# Nanobody variants against a Corynebacterium nucleic acid-binding protein

An arginine on a strand of the target, a nucleic acid-binding protein from Corynebacterium, meets both CDR1 and CDR2 of the starting nanobody. The rest of the site mixes other basic residues with small hydrophobic patches.

Target, possibly one domain of the full protein: MEDRAKREGSHAESAADPALARKATAHVALRTCIATRKVKPTAELLRCVAQHSDDGTTRIVPDLHGRLPGRGAWLSPTAEALEKAIEQRRFHRALRLGSVTPDFEELWAVLGREGSQEH

Starting nanobody, 122 residues: EVQLVESGGGVVQPGRSLRLSCAASGFTLSDYDMHWVRQAPGKGLEWIGNITTDGDANYNPSLKSLVTISRDDSTNTLYLQMNSLRAEDTAIYYCARDDDEFDVDPGDFQYWGKGTLVTVSS

In silico complex, binder last:
């Protein structure tokens, strides 16, 4: 029921203090697609989250139900967008991955990669 | 030092248009996605739109036909053109810089102007 747009009314007292005024936006949640840089409602995008395993690997996983914690990267749900985002290292910037080389296999499984062997 | 200074606010009659400016100093505007955000009295922050480093604009769907965002790289100035203003457009209008490149949640923007008040009233 409650939108993530939580709003505290103290912003009027400090015009440059958005931390006190955040969280009150109530309407359609919007995000930038990291591949296309177009802003869309979250219902039109796939949320992707980095998960770090005990063995030091990092996987980028789809958050199909909006329940995974942490920073999200939002992606148009097409194989083409995924390929572009990987090639241009958009996940590294969006998820602040640093020098990690992430595993994208779960995203490919959701977005319908045609089974090219040598990517 | 990064600074953003909005101007052009004031009292306007319903149905009129208004152009807001955001003068930037301490950085080159075209190196960052730049955003306009507004806050009506007693309400939350509402993202209006942005202009990306490539010069493409994105808009909140609820405002898309009413606003236009542009920038002038020679003066390092961001603009918001608003048309057909209504009382519900009364708000403090802010420009903001997005260091994360992909975030349009106003709560995550790091650099903000002081805001300029627009009051739409007869």
């Amino acid at each position: 029921m409650e939108d993530r747009a939580k709003r505290e009314g103290s912003h009027a007292e400090s015009a440059a203090d958005p931390a006190l005024a955040r969280k009150a936006t109530a309407h359609v949640a919007l995000r930038t697609c990291i591949a296309t840089r177009k802003v869309k409602p979250t219902a039109e995008l796939l949320r992707c989250v980095a998960q770090h395993s005990d063995d030091g690997t990092t996987r980028i996983v789809p958050d199909l139900h909006g329940r995974l914690p942490g920073r999200g990267a939002w992606l148009s749900p097409t194989a083409e967008a995924l390929e572009k985002a990987i090639e241009q290292r958009r996940f590294h910037r969006a998820l602040r991955l640093g020098s990690v080389t992430p595993d994208f296999e779960e995203l490919w499984a959701v977005l319908g990669r045609e089974g090219s062997q040598e990517h | 030092e990064v600074q953003l200074v909005e101007s052009g606010g004031g009292v306007v009659q319903p149905g009129r248009s208004l152009r807001l400016s955001c003068a930037a100093s301490g950085f080159t505007l075209s190196d960052y996605d730049m955003h306009w955000v507004r806050q009506a009295p007693g309400k939350g922050l509402e993202w209006i739109g942005n202009i990306t480093t490539d010069g493409d604009a994105n808009y909140n769907p609820s405002l898309k036909s009413l606003v236009t965002i542009s920038r002038d790289d020679s003066t390092n100035t961001l603009y918001l053109q608003m048309n057909s203003l209504r009382a519900e457009d009364t708000a403090i209008y802010y420009c903001a810089r997005d260091d994360d490149e992909f975030d349009v949640d106003p709560g995550d923007f790091q650099y903000w102007g002081k805001g300029t008040l627009v009051t739409v009233s007869s």

Every structure and outcome here reflects a model's prediction of the interface, not a laboratory measurement. Numbering is sequential along each chain and follows no antibody scheme.

That arginine, Arg37, forms a salt bridge with the binder's Asp33 and hydrogen bonds with its Thr53 and Asn58. The binder's CDR3 and framework supply further contacts. Each mutant is made from and compared with the parent sequence, meaning the best design so far.

1. What happens on changing binder asparagine 58 to methionine in CDR2? Result: The mutant is expected to be a weaker binder. Asn58 hydrogen-bonds to the backbone of target Arg37 and Val39 and rests against Lys38 and Val39. Methionine lacks the amide for such bonds, which may explain why the mutant cannot be placed reliably.

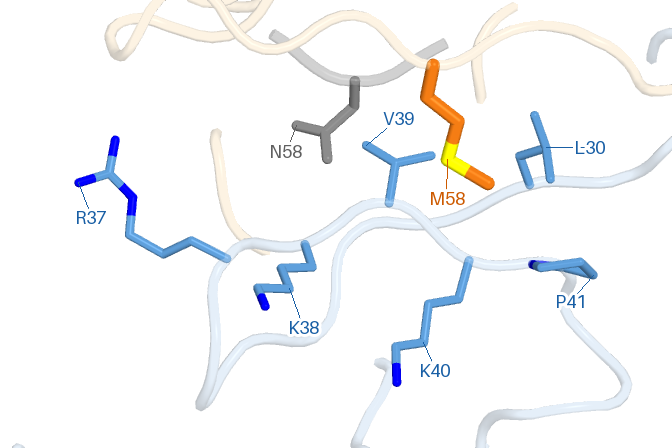
Asparagine 58 (gray) to methionine (orange), with target residues including Arg37, Lys38 and Val39 in blue. Here and below, any dashes link polar atoms that lie close in one sampled model; the text goes by what most predictions agree on, which may be fewer bonds.

2. How does changing binder glutamate 101 to aspartate in CDR3 affect the design? Result: A weaker binder is expected. Glu101 forms a salt bridge with target Arg93, while the mutant's placement is uncertain. Aspartate keeps the charge but is one carbon shorter, so reach probably matters.

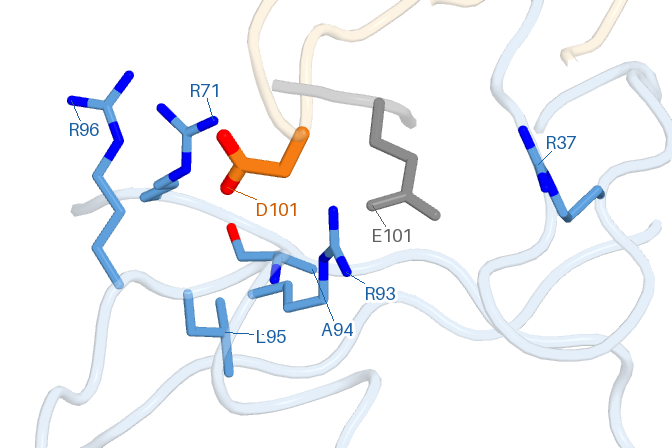
Glutamate 101 to aspartate, near target Arg71, Arg93 and Arg96.

3. What follows from changing binder glycine 107 to arginine in CDR3? Result: This mutant is expected to be a stronger binder and becomes the parent sequence. Gly107 only grazes target Arg22, and Arg107 has no consistent partner. The binder shifts, and its Phe102 loses contact with target Arg90. These contacts do not explain the gain.

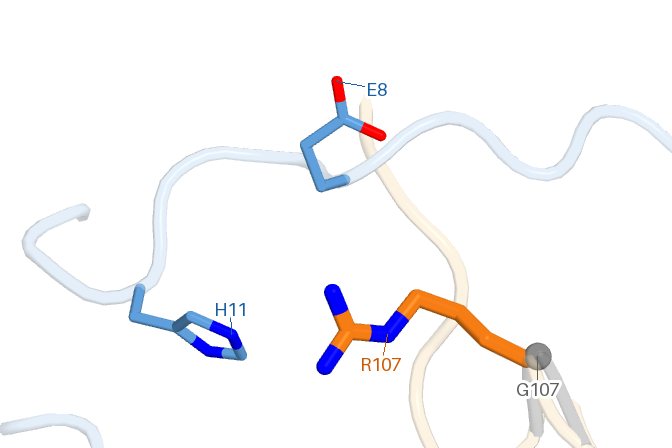
Glycine 107 to arginine, with target Glu8 and His11.

4. What comes of changing binder aspartate 33 to tyrosine in CDR1 and phenylalanine 102 to valine in CDR3? Result: A far weaker binder is expected, with no dependable pose. Tyrosine cannot reproduce the salt bridge to target Arg37. Phe102 makes a backbone hydrogen bond to target Thr32 and lies against Thr32, Ile34 and Ala94, a patch valine may be too small to cover. Either substitution could be responsible.

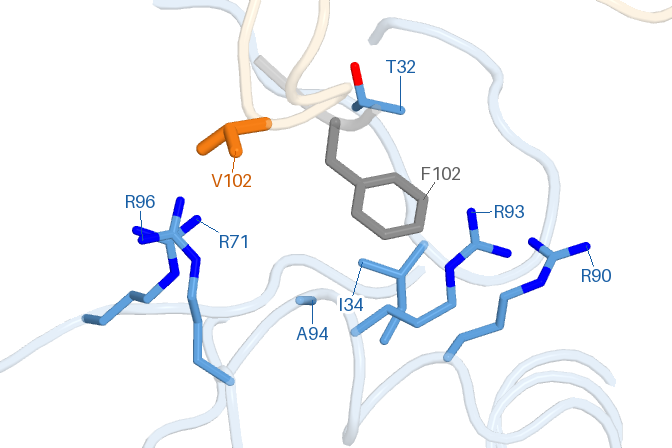
Phenylalanine 102 to valine, near target Thr32, Ile34 and Ala94.

5. What does changing binder phenylalanine 102 to methionine do on its own? Result: The mutant is expected to be a much weaker binder. The ring that meets target Thr32, Ile34 and Ala94 is gone, and no convincing complex emerges. Methionine is hydrophobic but flexible, suggesting that this patch also demands a particular shape.

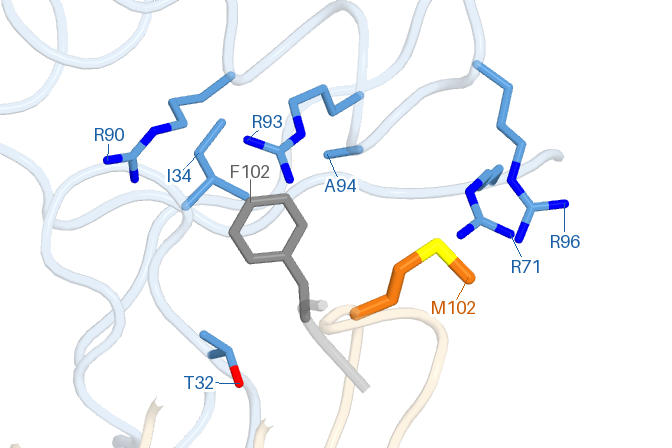
Phenylalanine 102 to methionine, beside target Thr32, Ile34 and Ala94.

6. How does the binder fare on changing phenylalanine 102 to serine and valine 104 to tyrosine, both in CDR3? Result: It is expected to be far weaker, and its position is unresolved. Serine offers little surface to replace the ring. Val104 nestles against target Leu30, Arg31 and Val39, where tyrosine may be too bulky, but the two effects cannot be separated.

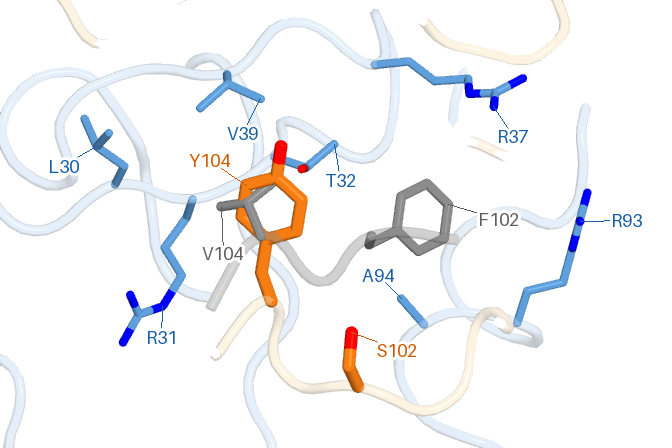
Phenylalanine 102 to serine and valine 104 to tyrosine, with target Leu30, Thr32 and Val39.

7. What is the effect of changing binder aspartate 98 to alanine and aspartate 108 to asparagine in CDR3? Result: The pair is expected to give a stronger binder, and both substitutions join the parent sequence. Neither position holds a steady target contact before or after, though the pose shifts. Removing negative charge might alter the loop's conformation, but the contacts offer no explanation, and neither substitution can be credited alone.

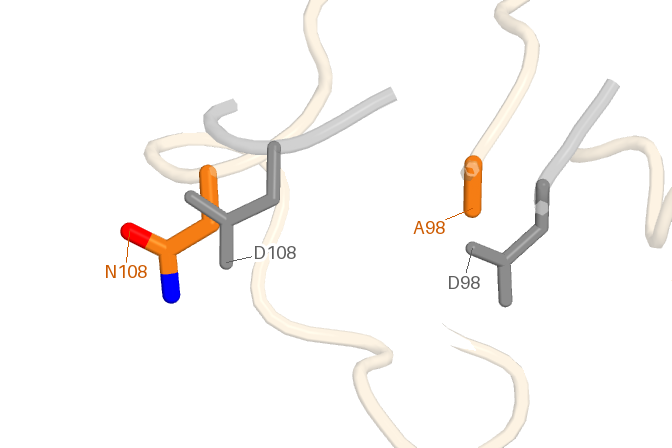
Aspartate 98 to alanine and aspartate 108 to asparagine, with no target residue close enough to draw.

8. What happens on changing binder phenylalanine 102 to tyrosine? Result: A weaker binder is expected. In a shifted pose, Tyr102 still meets target Thr32, Ile34 and Ala94 and adds a backbone-to-backbone hydrogen bond with Thr32. However, it loses the packing against target Arg93 that Phe102 has in the current parent sequence. The added hydroxyl may keep the ring from seating as well.

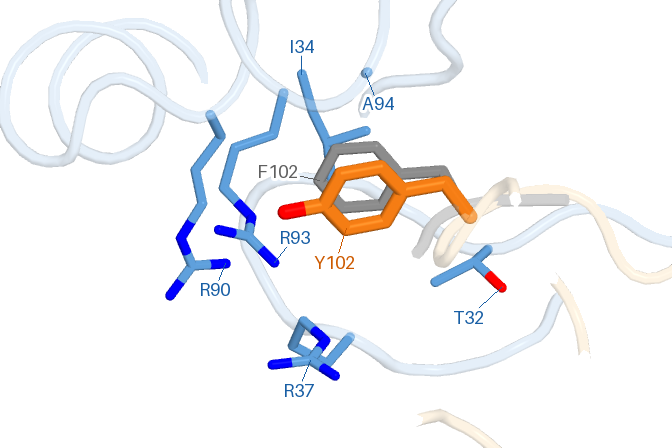
Phenylalanine 102 to tyrosine, among target Thr32, Ile34, Arg93 and Ala94.

9. What about changing binder phenylalanine 102 to leucine? Result: This mutant is expected to be a far weaker binder. The pose shifts, and Leu102 keeps the backbone hydrogen bond and the packing against target Thr32, Ile34 and Ala94, but not Arg93. Tyrosine loses the same contact at less cost, so a broad, flat ring probably matters in itself.

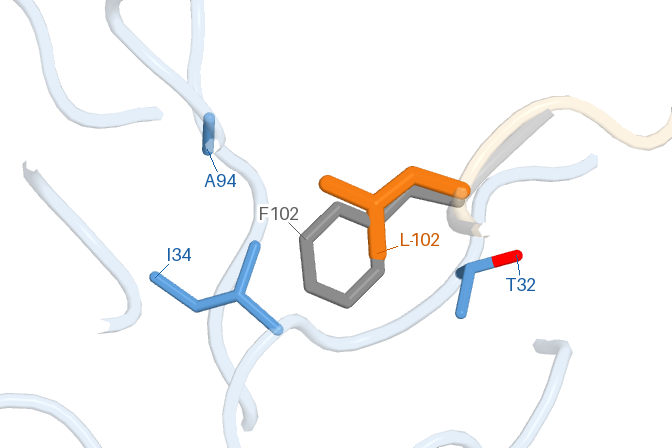
Phenylalanine 102 to leucine, with target Thr32, Ile34 and Ala94.

10. How do binder glutamate 101 to aspartate and valine 104 to methionine act together? Result: The expected outcome is a much weaker binder, with no reliable placement. Glu101 lies along target Arg93 as well as pairing with its charge, and Val104 fits against target Leu30, Arg31 and Val39. Aspartate alone costs less in mutant 2, hinting that methionine adds harm, although the parent sequences differ.

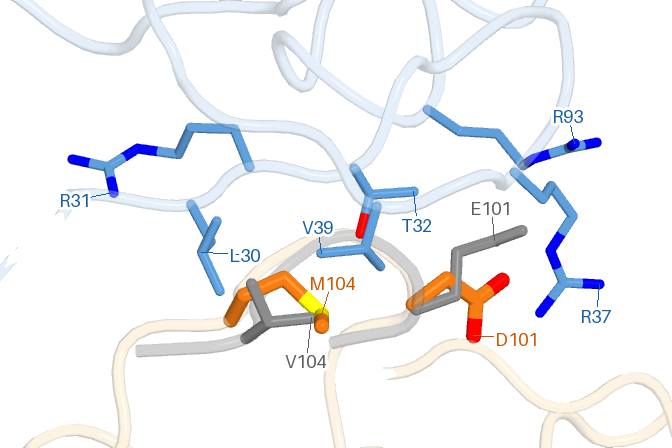
Glutamate 101 to aspartate and valine 104 to methionine, near target Leu30, Val39 and Arg93.

11. What follows from changing binder glutamate 101 to tyrosine and phenylalanine 102 to methionine? Result: A far weaker binder is expected. Tyr101 leans on target Arg37 and Arg93 without a salt bridge, and Met102 merely brushes target Arg31. As the pose shifts, binder Thr53 gains a hydrogen bond to target Arg37, and binder Asp100 a salt bridge to target Arg96. Binder Asn60 and Val104 lose their packing against target Leu30 and Arg31, respectively. The new polar contacts apparently cannot offset the losses.

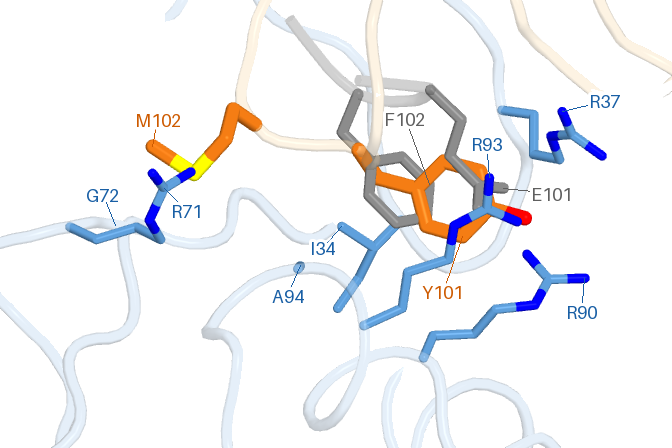
Glutamate 101 to tyrosine and phenylalanine 102 to methionine, with target Ile34, Arg37 and Arg93.

12. What does changing binder phenylalanine 102 to aspartate do? Result: The mutant is expected to be a much weaker binder, and it cannot be positioned with confidence. Despite the nearby target arginines, a small charged group is probably a poor replacement for a ring lying on target Ile34 and Ala94.

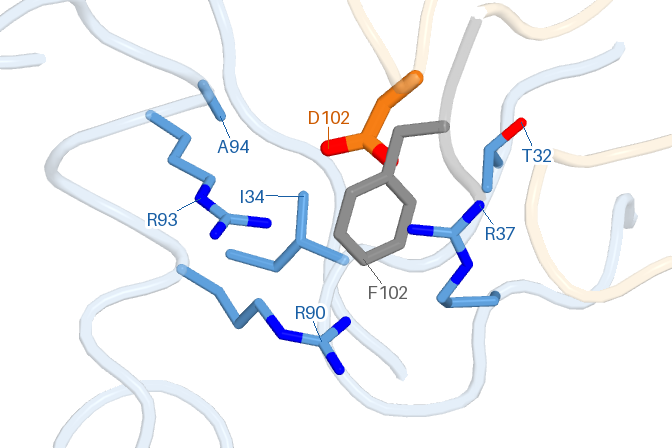
Phenylalanine 102 to aspartate, near target Ile34, Arg90, Arg93 and Ala94.

13. How does the design respond to binder aspartate 100 to threonine with phenylalanine 102 to leucine, both in CDR3? Result: It is expected to be a far weaker binder, with an uncertain pose. Threonine cannot keep the salt bridge that Asp100 makes to target Arg71. Leucine alone is already very costly in mutant 9, so the price of losing that bridge is unknown.

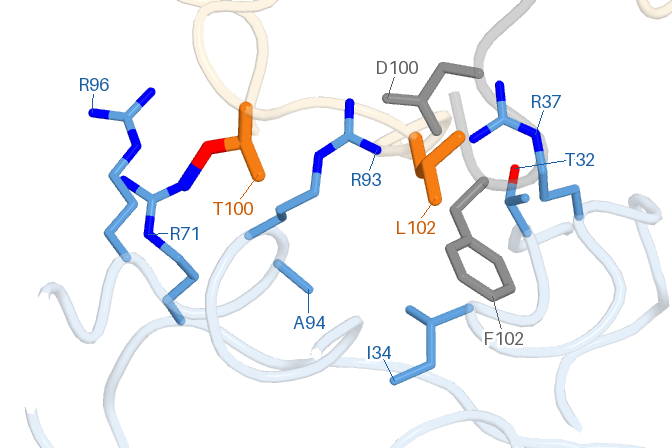
Aspartate 100 to threonine and phenylalanine 102 to leucine, with target Ile34, Arg71 and Arg96.

14. What comes of changing binder asparagine 58 to phenylalanine and glutamate 101 to glutamine? Result: A much weaker binder is expected, and no trustworthy pose emerges. Phenylalanine lacks the amide with which Asn58 can bond to the target backbone, while glutamine keeps the length of Glu101 but not its charge for target Arg93. Both losses plausibly contribute.

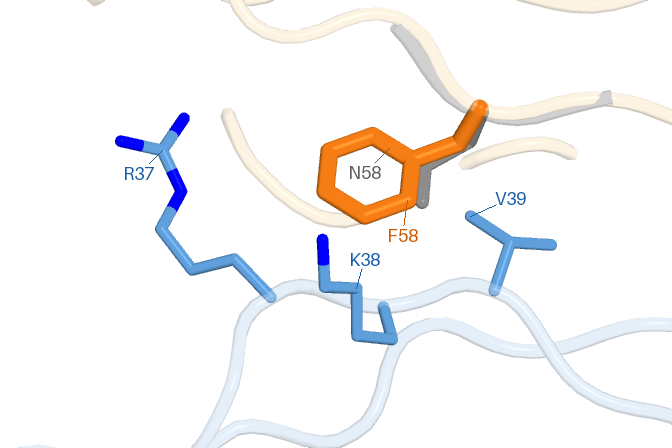
Asparagine 58 to phenylalanine, beside target Arg37, Lys38 and Val39.

15. What is the effect of changing binder valine 104 to phenylalanine? Result: The mutant is expected to be a far weaker binder. Val104 sits against target Leu30, Arg31 and Val39, whereas the mutant has no well-defined placement. Crowding is a likely cause, consistent with the double mutants carrying tyrosine or methionine here.

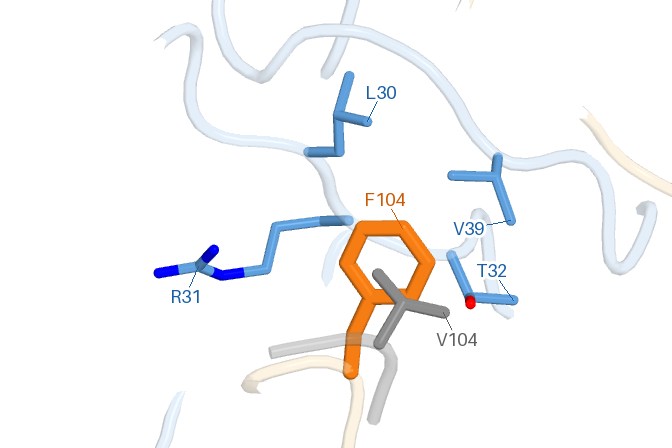
Valine 104 to phenylalanine, with target Leu30, Arg31, Thr32 and Val39.

16. What happens on changing binder threonine 52 to leucine in CDR2? Result: A stronger binder is expected, and the substitution is carried forward. Both side chains rest against target Arg37. Leucine may better suit the hydrocarbon portion of that arginine, but the binder also adopts a different pose, so the cause is uncertain.

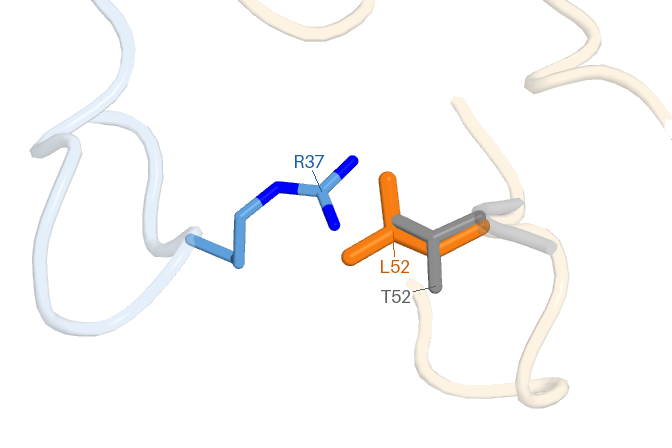
Threonine 52 to leucine, beside target Arg37.

The best design of the series is mutant 16, which combines threonine 52 to leucine, aspartate 98 to alanine, glycine 107 to arginine and aspartate 108 to asparagine. It is expected to be a far stronger binder than the starting nanobody, though its interface is predicted with only moderate confidence.

Final nanobody: EVQLVESGGGVVQPGRSLRLSCAASGFTLSDYDMHWVRQAPGKGLEWIGNILTDGDANYNPSLKSLVTISRDDSTNTLYLQMNSLRAEDTAIYYCARADDEFDVDPRNFQYWGKGTLVTVSS

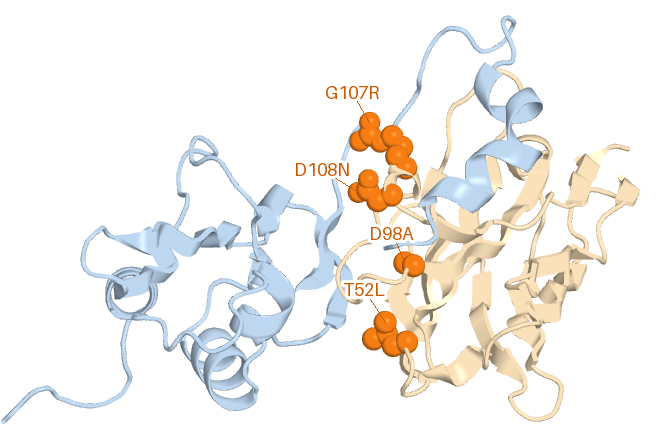
The final complex, with the target pale blue, the binder pale orange and side chains that differ from the start as orange spheres.

Against this target, the predictions favor a CDR3 that pairs closely fitting hydrophobic residues with acidic ones. Binder position 102 prefers phenylalanine against target Thr32, Ile34, Arg37, Arg93 and Ala94. Position 104 suits a compact valine against target Leu30, Arg31 and Val39, and position 101 appears to need glutamate's reach, and probably its charge, for target Arg93. In CDR2, the favored residues are Asn58, bonding to the target backbone, and Leu52, lying against target Arg37.

Binder Asp33 pairs with target Arg37, and binder Asp100 with target Arg71 and Arg96, though neither aspartate is tested alone. The untested framework also takes part, with Trp47 and Pro61 against target Leu30 and Trp112 against target Arg7. Among binder positions without steady target contacts, the predictions favor Arg107 and the combination of Ala98 and Asn108.

The substitutions to avoid, by these predictions, are non-aromatic residues at binder position 102 (and, less severely, tyrosine), larger side chains at 104, a shorter acid at 101, and hydrophobic replacements for the amide at 58.